The target was Kbp, a bacterial potassium binding protein. The site ran across a helical face, a loop and its adjoining strand, and a patch near the C-terminus.

Target sequence: MGLFSFIKNAGAKVFGIGKTDAEEAAEAAEKELKLEQLAGQKLEETINDLQLQVENLVVFIDDEIATISGAAYDQETKEKVILVVGNSNGIAFVDDQMTVEHIEPESQFYTVVSGDTLGKIAKSYYGNAMKYPEIFEANKPMLTDPDKIYPGQVLRIPALD

Starting minibinder: QKEKRIELWHLFQQIFWPLYAKELPKEVKKKGKNVKKKKGGKNYYYFLPKPKKYLILFVKIMN

Predicted complex (target, then binder):
């Protein structure tokens, strides 16, 4: 809140005219905070529903950044939770603060583009389109159909062998 | 209730991603390694920005 906004707001209060700019900003900030809290809670619920085991899971949303904390069972679970949250609307960044109980190699992550299929992605990453089930299984249960992937969606690409 | 929430979540994904895909810039490029970045000792994962209007809808549908 700058000095000019303060002077404008004080003037409005003296004349008893409507909401000031400061009051409007405070109401918008409160509405945004409540939306972020609800969204975080619904994402936590979704993660639990999908049976992605994270002890003491917290999804905290601040604007476009989601911070995730808790103890994930393994690397695969952690990566799937990151995808559930990061592929969610309104989120552009995930700040991963989770620990992992059972350490495993990290997967690569790939953003789907128009015209992709899991087969084409598998050919690109593994040299063999017939390995697309590896990518499909690596993204269950978020994916239920290997033919239903969408531009902008991020998938985990597991290392084979 | 859990099974119904899971079904709604999947249905929302199937409806929403095609709508979002229409809003994507033509120059969306593959960057296999630039999804994960370190900044200030933190591990950040970068996703494409998605409009907040859909966050509101997500919260309402999943109630």
């Amino acid at each position: 809140m700058g000095l000019f906004s303060f002077i404008k707001n004080a003037g409005a209060k003296v004349f008893g005219i409507g909401k000031t700019d400061a009051e409007e900003a405070a109401e918008a900030a409160e509405k945004e905070l409540k939306l972020e809290q609800l969204a975080g809670q619904k994402l936590e619920e979704t993660i639990n529903d999908l049976q992605l085991q994270v002890e003491n899971l917290v999804v905290f949303i601040d604007d476009e950044i989601a911070t995730i904390s808790g103890a994930a069972y393994d690397q695969e679970t952690k990566e799937k939770v990151i995808l559930v949250v990061g592929n969610s609307n309104g989120i552009a960044f995930v700040d991963d603060q989770m620990t992992v109980e059972h350490i495993e190699p990290e997967s690569q992550f790939y953003t789907v583009v128009s015209g992709d299929t899991l087969g084409k992605i598998a050919k690109s990453y593994y040299g063999n389109a017939m390995k697309y089930p590896e990518i499909f299984e690596a993204n269950k249960p978020m994916l239920t159909d290997p033919d239903k992937i969408y531009p902008g969606q991020v998938l985990r690409i597991p290392a084979l062998d | 209730q859990k099974e119904k929430r899971i079904e709604l979540w999947h249905l929302f994904q199937q409806i929403f991603w095609p709508l979002y895909a229409k809003e994507l810039p033509k120059e969306v490029k593959k960057k296999g390694k630039n999804v994960k970045k370190k900044k200030g000792g933190k591990n950040y994962y970068y996703f494409l920005p998605k409009p907040k209007k859909y966050l509101i809808l997500f919260v309402k549908i999943m109630n």

All structures and changes in binding were predicted, with none measured. Each design altered the best binder so far, the working design, and was compared with it.

The first design carried Q13Y and F16K, and its affinity was predicted to fall. In the binder's first helix, Tyr13 gained packing on target Asn87 and Gln153 and a hydrogen bond to the latter, while Lys16 still lay against target Asn89. Trading a ring for a charge may have cost more than the tyrosine gained, but the contacts did not show why.

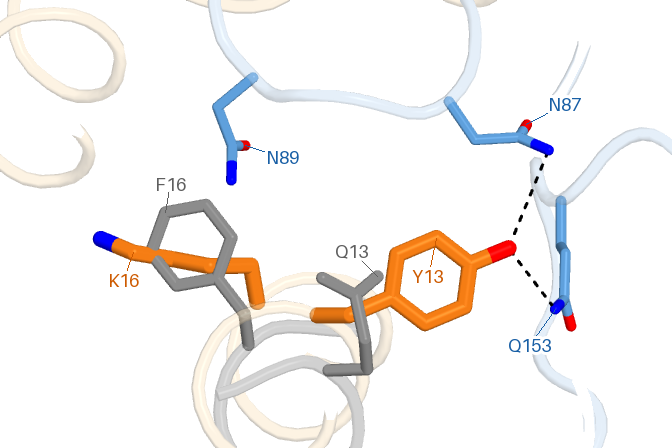
Q13Y and F16K with target Asn87, Asn89 and Gln153; old side chains are gray, new ones orange and target residues blue. The close-ups each come from a single predicted structure, whose polar contacts are dashed; only those that persist from model to model count as bonds in the text.

The computed verdict on W9Q with N63Q was reduced binding. Binder Trp9 had spanned target Thr46, Leu50 and Met142, whereas the smaller, polar glutamine reached only Thr46. The binder's last residue was marginal either way, so the lost hydrophobic cover was the likelier cause.

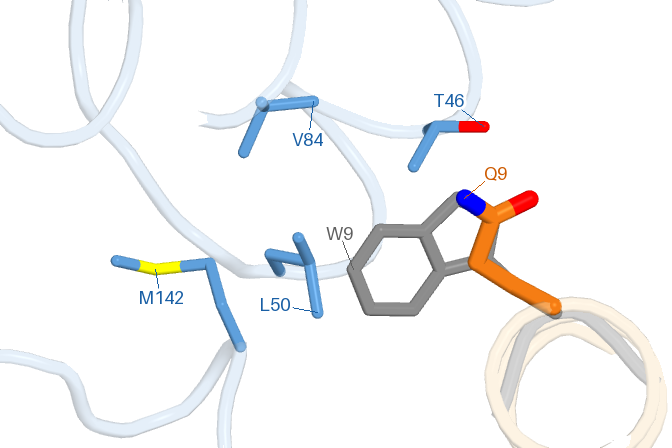
W9Q with target Thr46, Leu50, Val84 and Met142.

K2R with K50R looked binding-neutral in the model. Binder Arg2 stayed on target Asp49 and added a hydrogen bond to its backbone. In the binder's loop, Arg50 exchanged lysine's bonds to the target's Gly86 and Ile91 backbone for bonds to Asn87 and Asn89. Either long, positive side chain apparently suited this polar loop.

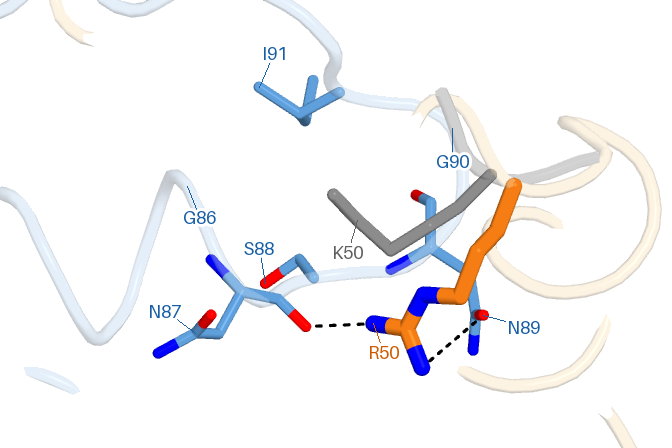
K50R with the target stretch from Gly86 to Ile91.

With Y46V and F47I, the binder's affinity was expected to drop. Val46, in the binder's strand, still rested on target Phe93. Just past the strand, Phe47 had filled a largely hydrophobic pocket formed by target Ile82, Leu83, Gly86, Asn87, Ala92, Val94 and Val154. Isoleucine touched only Gly86 and Ala92, and was probably too short.

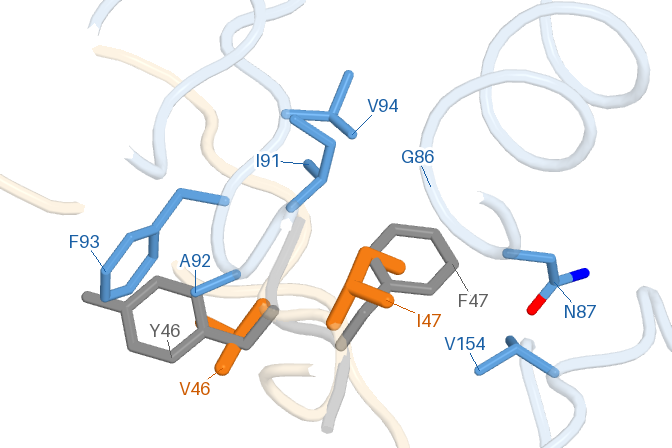
F47I and Y46V with target residues including Gly86, Ala92, Phe93 and Val94.

For F47D with M62T, the predicted verdict was weaker binding. Binder Asp47 kept the backbone hydrogen bond to target Ala92 but none of the ring's packing, as one might expect of a small charged group at a greasy pocket. Binder Thr62 preserved the backbone's bond to target Lys42.

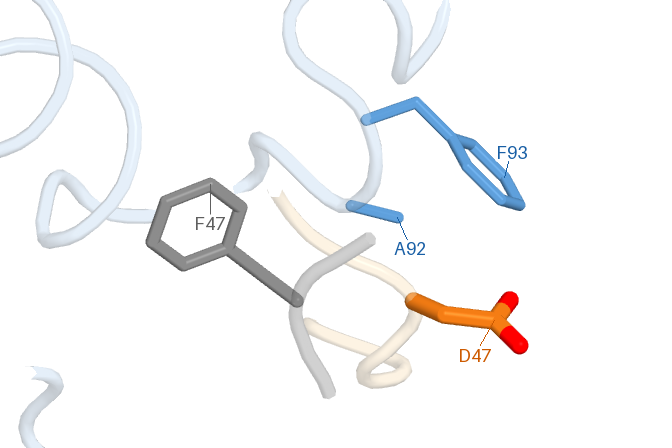
F47D with target Ala92 and Phe93, the old binder laid onto the new pose.

F47R with L55A appeared to hurt modelled binding badly. The complex could not be placed reliably, leaving no new contacts to read. The pair presumably damaged separate anchors, putting a charge at the pocket and trimming binder Leu55, which had rested on target Leu35, Ala39 and Asn89.

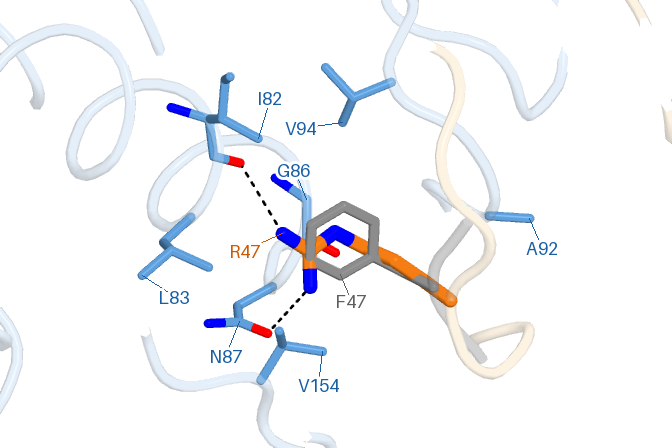
F47R with target Ile82, Leu83, Gly86, Asn87, Ala92, Val94 and Val154.

When the binder carried V28I and G32F, its predicted affinity held steady. Position 28, in its second helix, made no lasting contact with either side chain. Binder Phe32 found target Thr111 from a loop, but this extra packing brought no evident benefit.

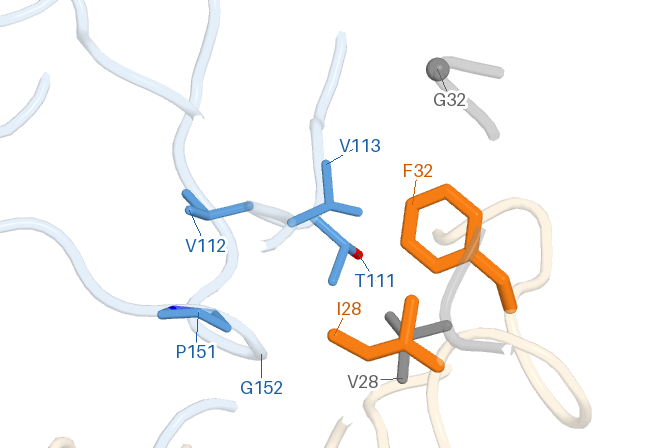
G32F and V28I with target Thr111 to Val113, Pro151 and Gly152, the old binder laid onto the new pose.

The computed verdict on R5Y, N43D and P51G was essentially unchanged binding. Binder Tyr5 lay on target Asp49, without arginine's salt bridges to Glu45 and Asp49. Binder Asp43 kept its backbone bond to target Asp96 but brought like charge near it and Glu106; position 51 stayed peripheral. New contacts from binder Phe12 and Gln13 to target Ser88 may have compensated.

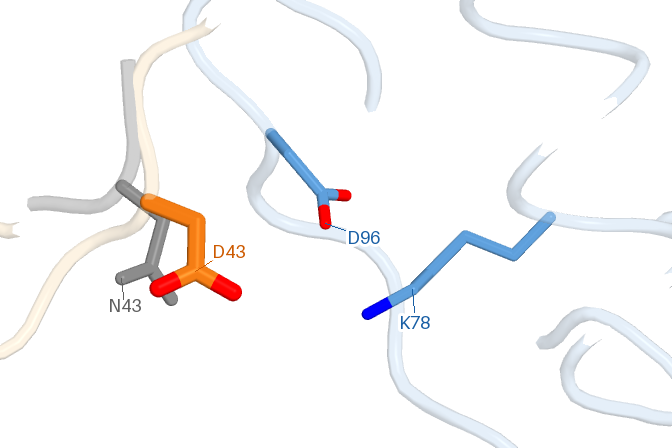
N43D with target Lys78 and Asp96.

K2E with Y20F seemed to make little difference to predicted binding. Binder Glu2 still leaned on target Asp49 despite their like charges, perhaps because the helix tip was exposed to water. Binder residue 20 only grazed target Pro151 and Gly152, with or without its hydroxyl.

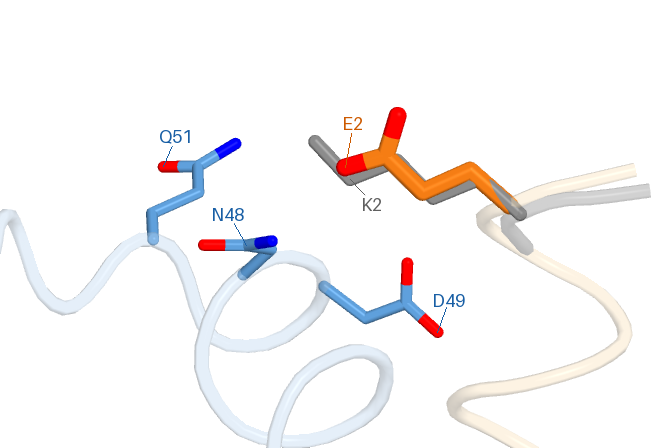
K2E with target Asn48, Asp49 and Gln51.

Given F47L and K52S, the binder was expected to lose affinity. Its Leu47 reached target Val94 and Val154 but not Ile82 or Leu83. Ser52, in the binder's third helix, gave up lysine's salt bridges to target Glu32 and Asp63. Either loss could have been responsible.

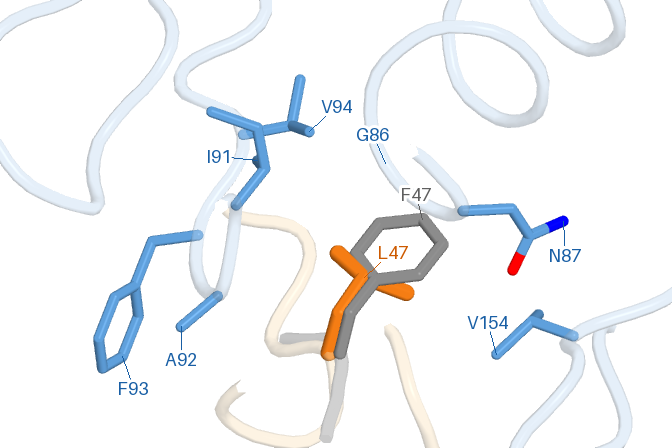
F47L with target residues including Gly86, Ala92, Val94 and Val154.

For Q14E with Y44V, the modelled verdict was improved binding. Binder Glu14 turned a hydrogen bond with target Lys148 into a salt bridge. Binder Val44, a branched residue well suited to a strand, touched target Phe93 as well as Asp95. Either could have helped, and both were carried into the new working design.

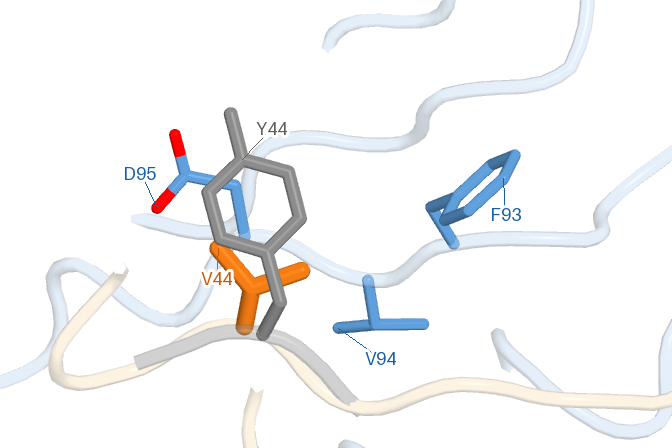
Y44V with target Phe93, Val94 and Asp95.

G32E, Y54R and I56V together appeared to weaken predicted binding. Binder Glu32 found no stable partner, while Arg54 and Val56 kept their predecessors' contacts with target Asn89 and Leu35, respectively. Binder Lys52 lost a salt bridge to target Glu36, and binder Phe12 left Asn89, but no single cause stood out.

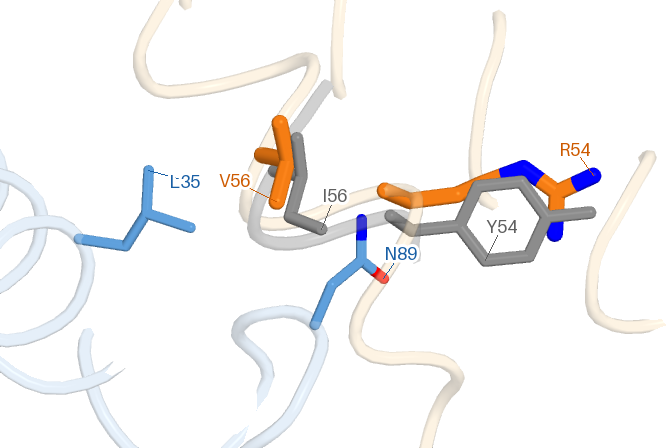
I56V and Y54R with target Leu35 and Asn89.

With K2N, L24S and K50Q in place, affinity was predicted to decline. Binder Asn2 stayed on target Asp49, but Ser24 lost leucine's hydrophobic contact with target Pro151. Binder Gln50 made side-chain hydrogen bonds along the target loop, though the backbone pairing with Gly90 disappeared. Those losses, or the missing charge at 50, may have mattered.

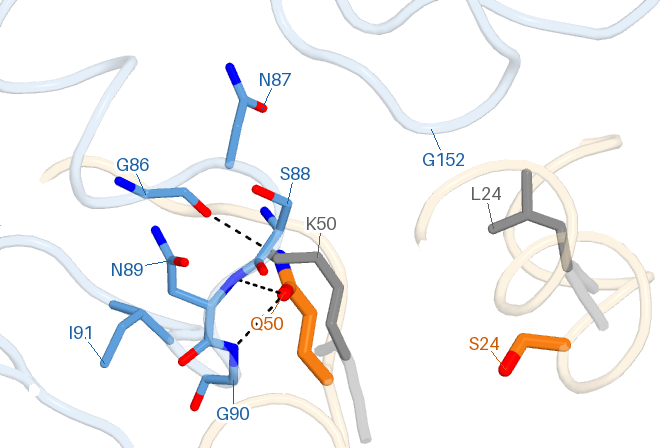
K50Q and L24S with target Gly86 to Ile91 and Gly152.

The computed verdict on R5L, E14P and F47V was sharply reduced binding, and no trustworthy pose emerged. The changes removed the side chains that had formed salt bridges to target Glu45, Asp49 and Lys148, put proline inside a helix, and offered the pocket only a short valine. Their shares of the damage could not be separated.

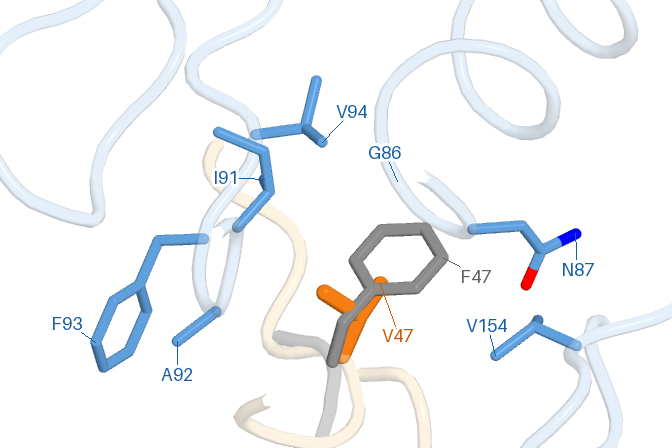
F47V with target residues including Gly86, Ala92, Val94 and Val154.

Q13N, K33L and L48G seemed to help predicted binding greatly. Binder Asn13 hydrogen-bonded to target Ser88, where glutamine had had no regular partner, and binder Phe12 and Phe16 settled on that serine too. Binder Leu33 packed on target Thr111 in place of the earlier backbone bonds, while Gly48 gave up leucine's contacts with Thr111 and Gly152. Glycine may have let the loop relax as Leu33 took over, though no change was tested alone. All three joined the working design.

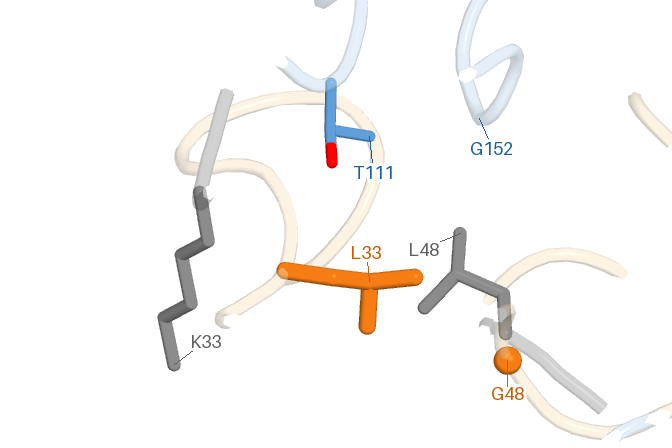
L48G and K33L with target Thr111 and Gly152.

With H10L and P18K, the binder's affinity was expected to stay about level. Its Leu10 rested on target Thr144 as histidine had, suggesting that this contact did not need a polar ring. Binder position 18 had no consistent partner before or after.

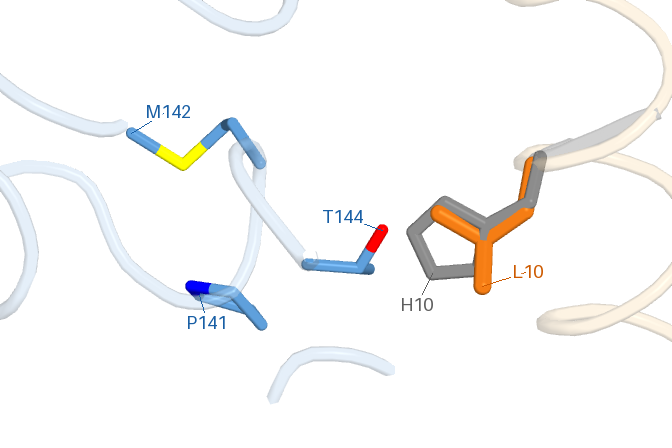
H10L with target Pro141, Met142 and Thr144.

For R5W with Y45V, the predicted verdict was much weaker binding. Binder Trp5 touched target Asp49 but formed no salt bridges. Val45 kept the binder's strand pairing with target Val94 and its packing on Ile82 and Phe109, but lost Asp96. Since an earlier design had tolerated tyrosine at 5, suspicion fell on the smaller side chain at 45, although tryptophan's bulk could also have contributed.

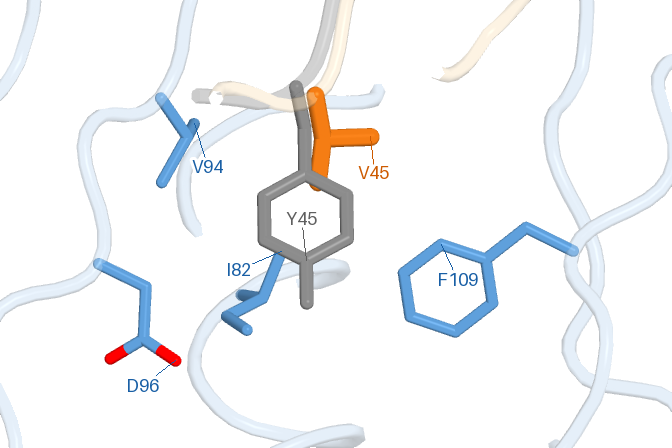
Y45V with target Ile82, Val94, Asp96 and Phe109.

W9F, K37V and Y54W looked very harmful to modelled binding. Binder Phe9 kept target Thr46 and Val84 but no longer reached Leu50 or Met142. Binder position 37 stayed clear of the target, and Trp54 met target Asn89. The binder's first helix also lost its hold on target Ser88, perhaps because the smaller ring seated it differently.

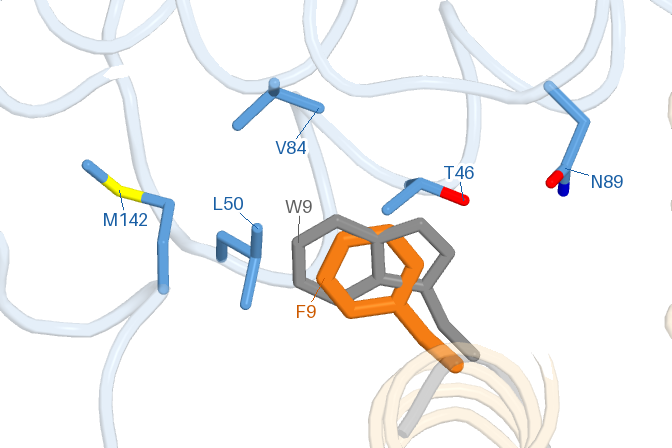
W9F with target Thr46, Leu50, Val84, Asn89 and Met142.

When the binder carried K2N and F58G, its affinity was predicted to fall steeply. Its Asn2 remained on target Asp49, whereas Gly58 lost the ring's packing on target Ala39, Lys42 and Leu43, and the Ser88 contacts vanished again. Position 2 had tolerated other changes, so the likelier cause was glycine, which both emptied this space and tends to loosen helices.

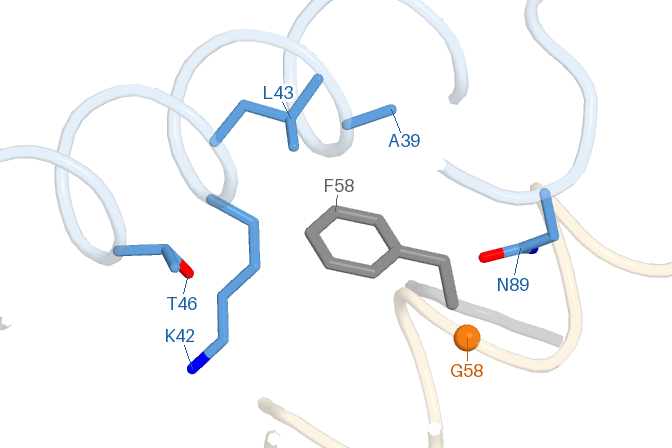
F58G with target Ala39, Lys42, Leu43, Thr46 and Asn89.

The best design overall carried Q13N, Q14E, K33L, Y44V and L48G. It had a confidently modelled interface and was predicted to bind far better than the starting binder.

Final sequence: QKEKRIELWHLFNEIFWPLYAKELPKEVKKKGLNVKKKKGGKNVYYFGPKPKKYLILFVKIMN

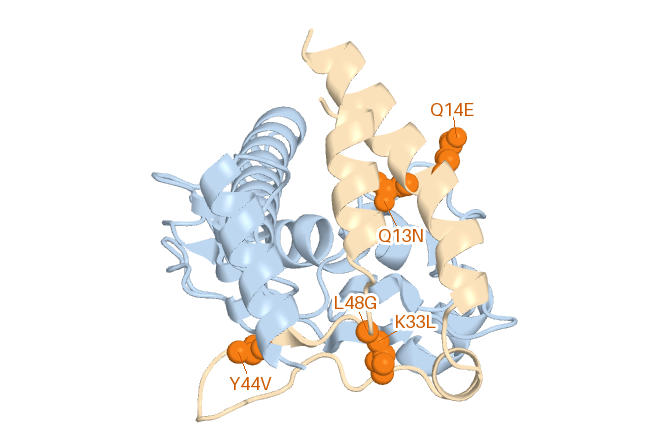
The whole final complex, with the target pale blue, the binder pale orange and side chains that differ from the start as orange spheres.

Taken together, the predictions favored large aromatic anchors on the binder: Phe47 in the pocket lined by target Ile82, Leu83, Val94 and Val154, Trp9 across target Thr46, Leu50, Val84 and Met142, Phe58 against the target helix at Leu43, and Tyr45 over target Ile82 and Phe109. Every design that replaced one of these was predicted to bind worse, though always with other changes present. Binder Trp17 also covered target Tyr150 and its neighbors, but was never varied.

Around those anchors, the models favored a binder strand paired with the target backbone from Ala92 to Asp96, aliphatic Leu55 and Val59 against target Leu35 and Ala39, lysine or arginine at binder position 50, and Lys52 facing target Glu32 and Asp63. They also favored the combination of Asn13, Leu33 and Gly48, and that of Glu14 and Val44, although the Glu14 salt bridge did not persist in the final model. Binder positions 2, 10, 18, 20 and 28 appeared more forgiving. What the predictions counseled against was shrinking the aromatic anchors, putting a charge into the Phe47 pocket, or stripping side chains from the contact face of the binder's third helix.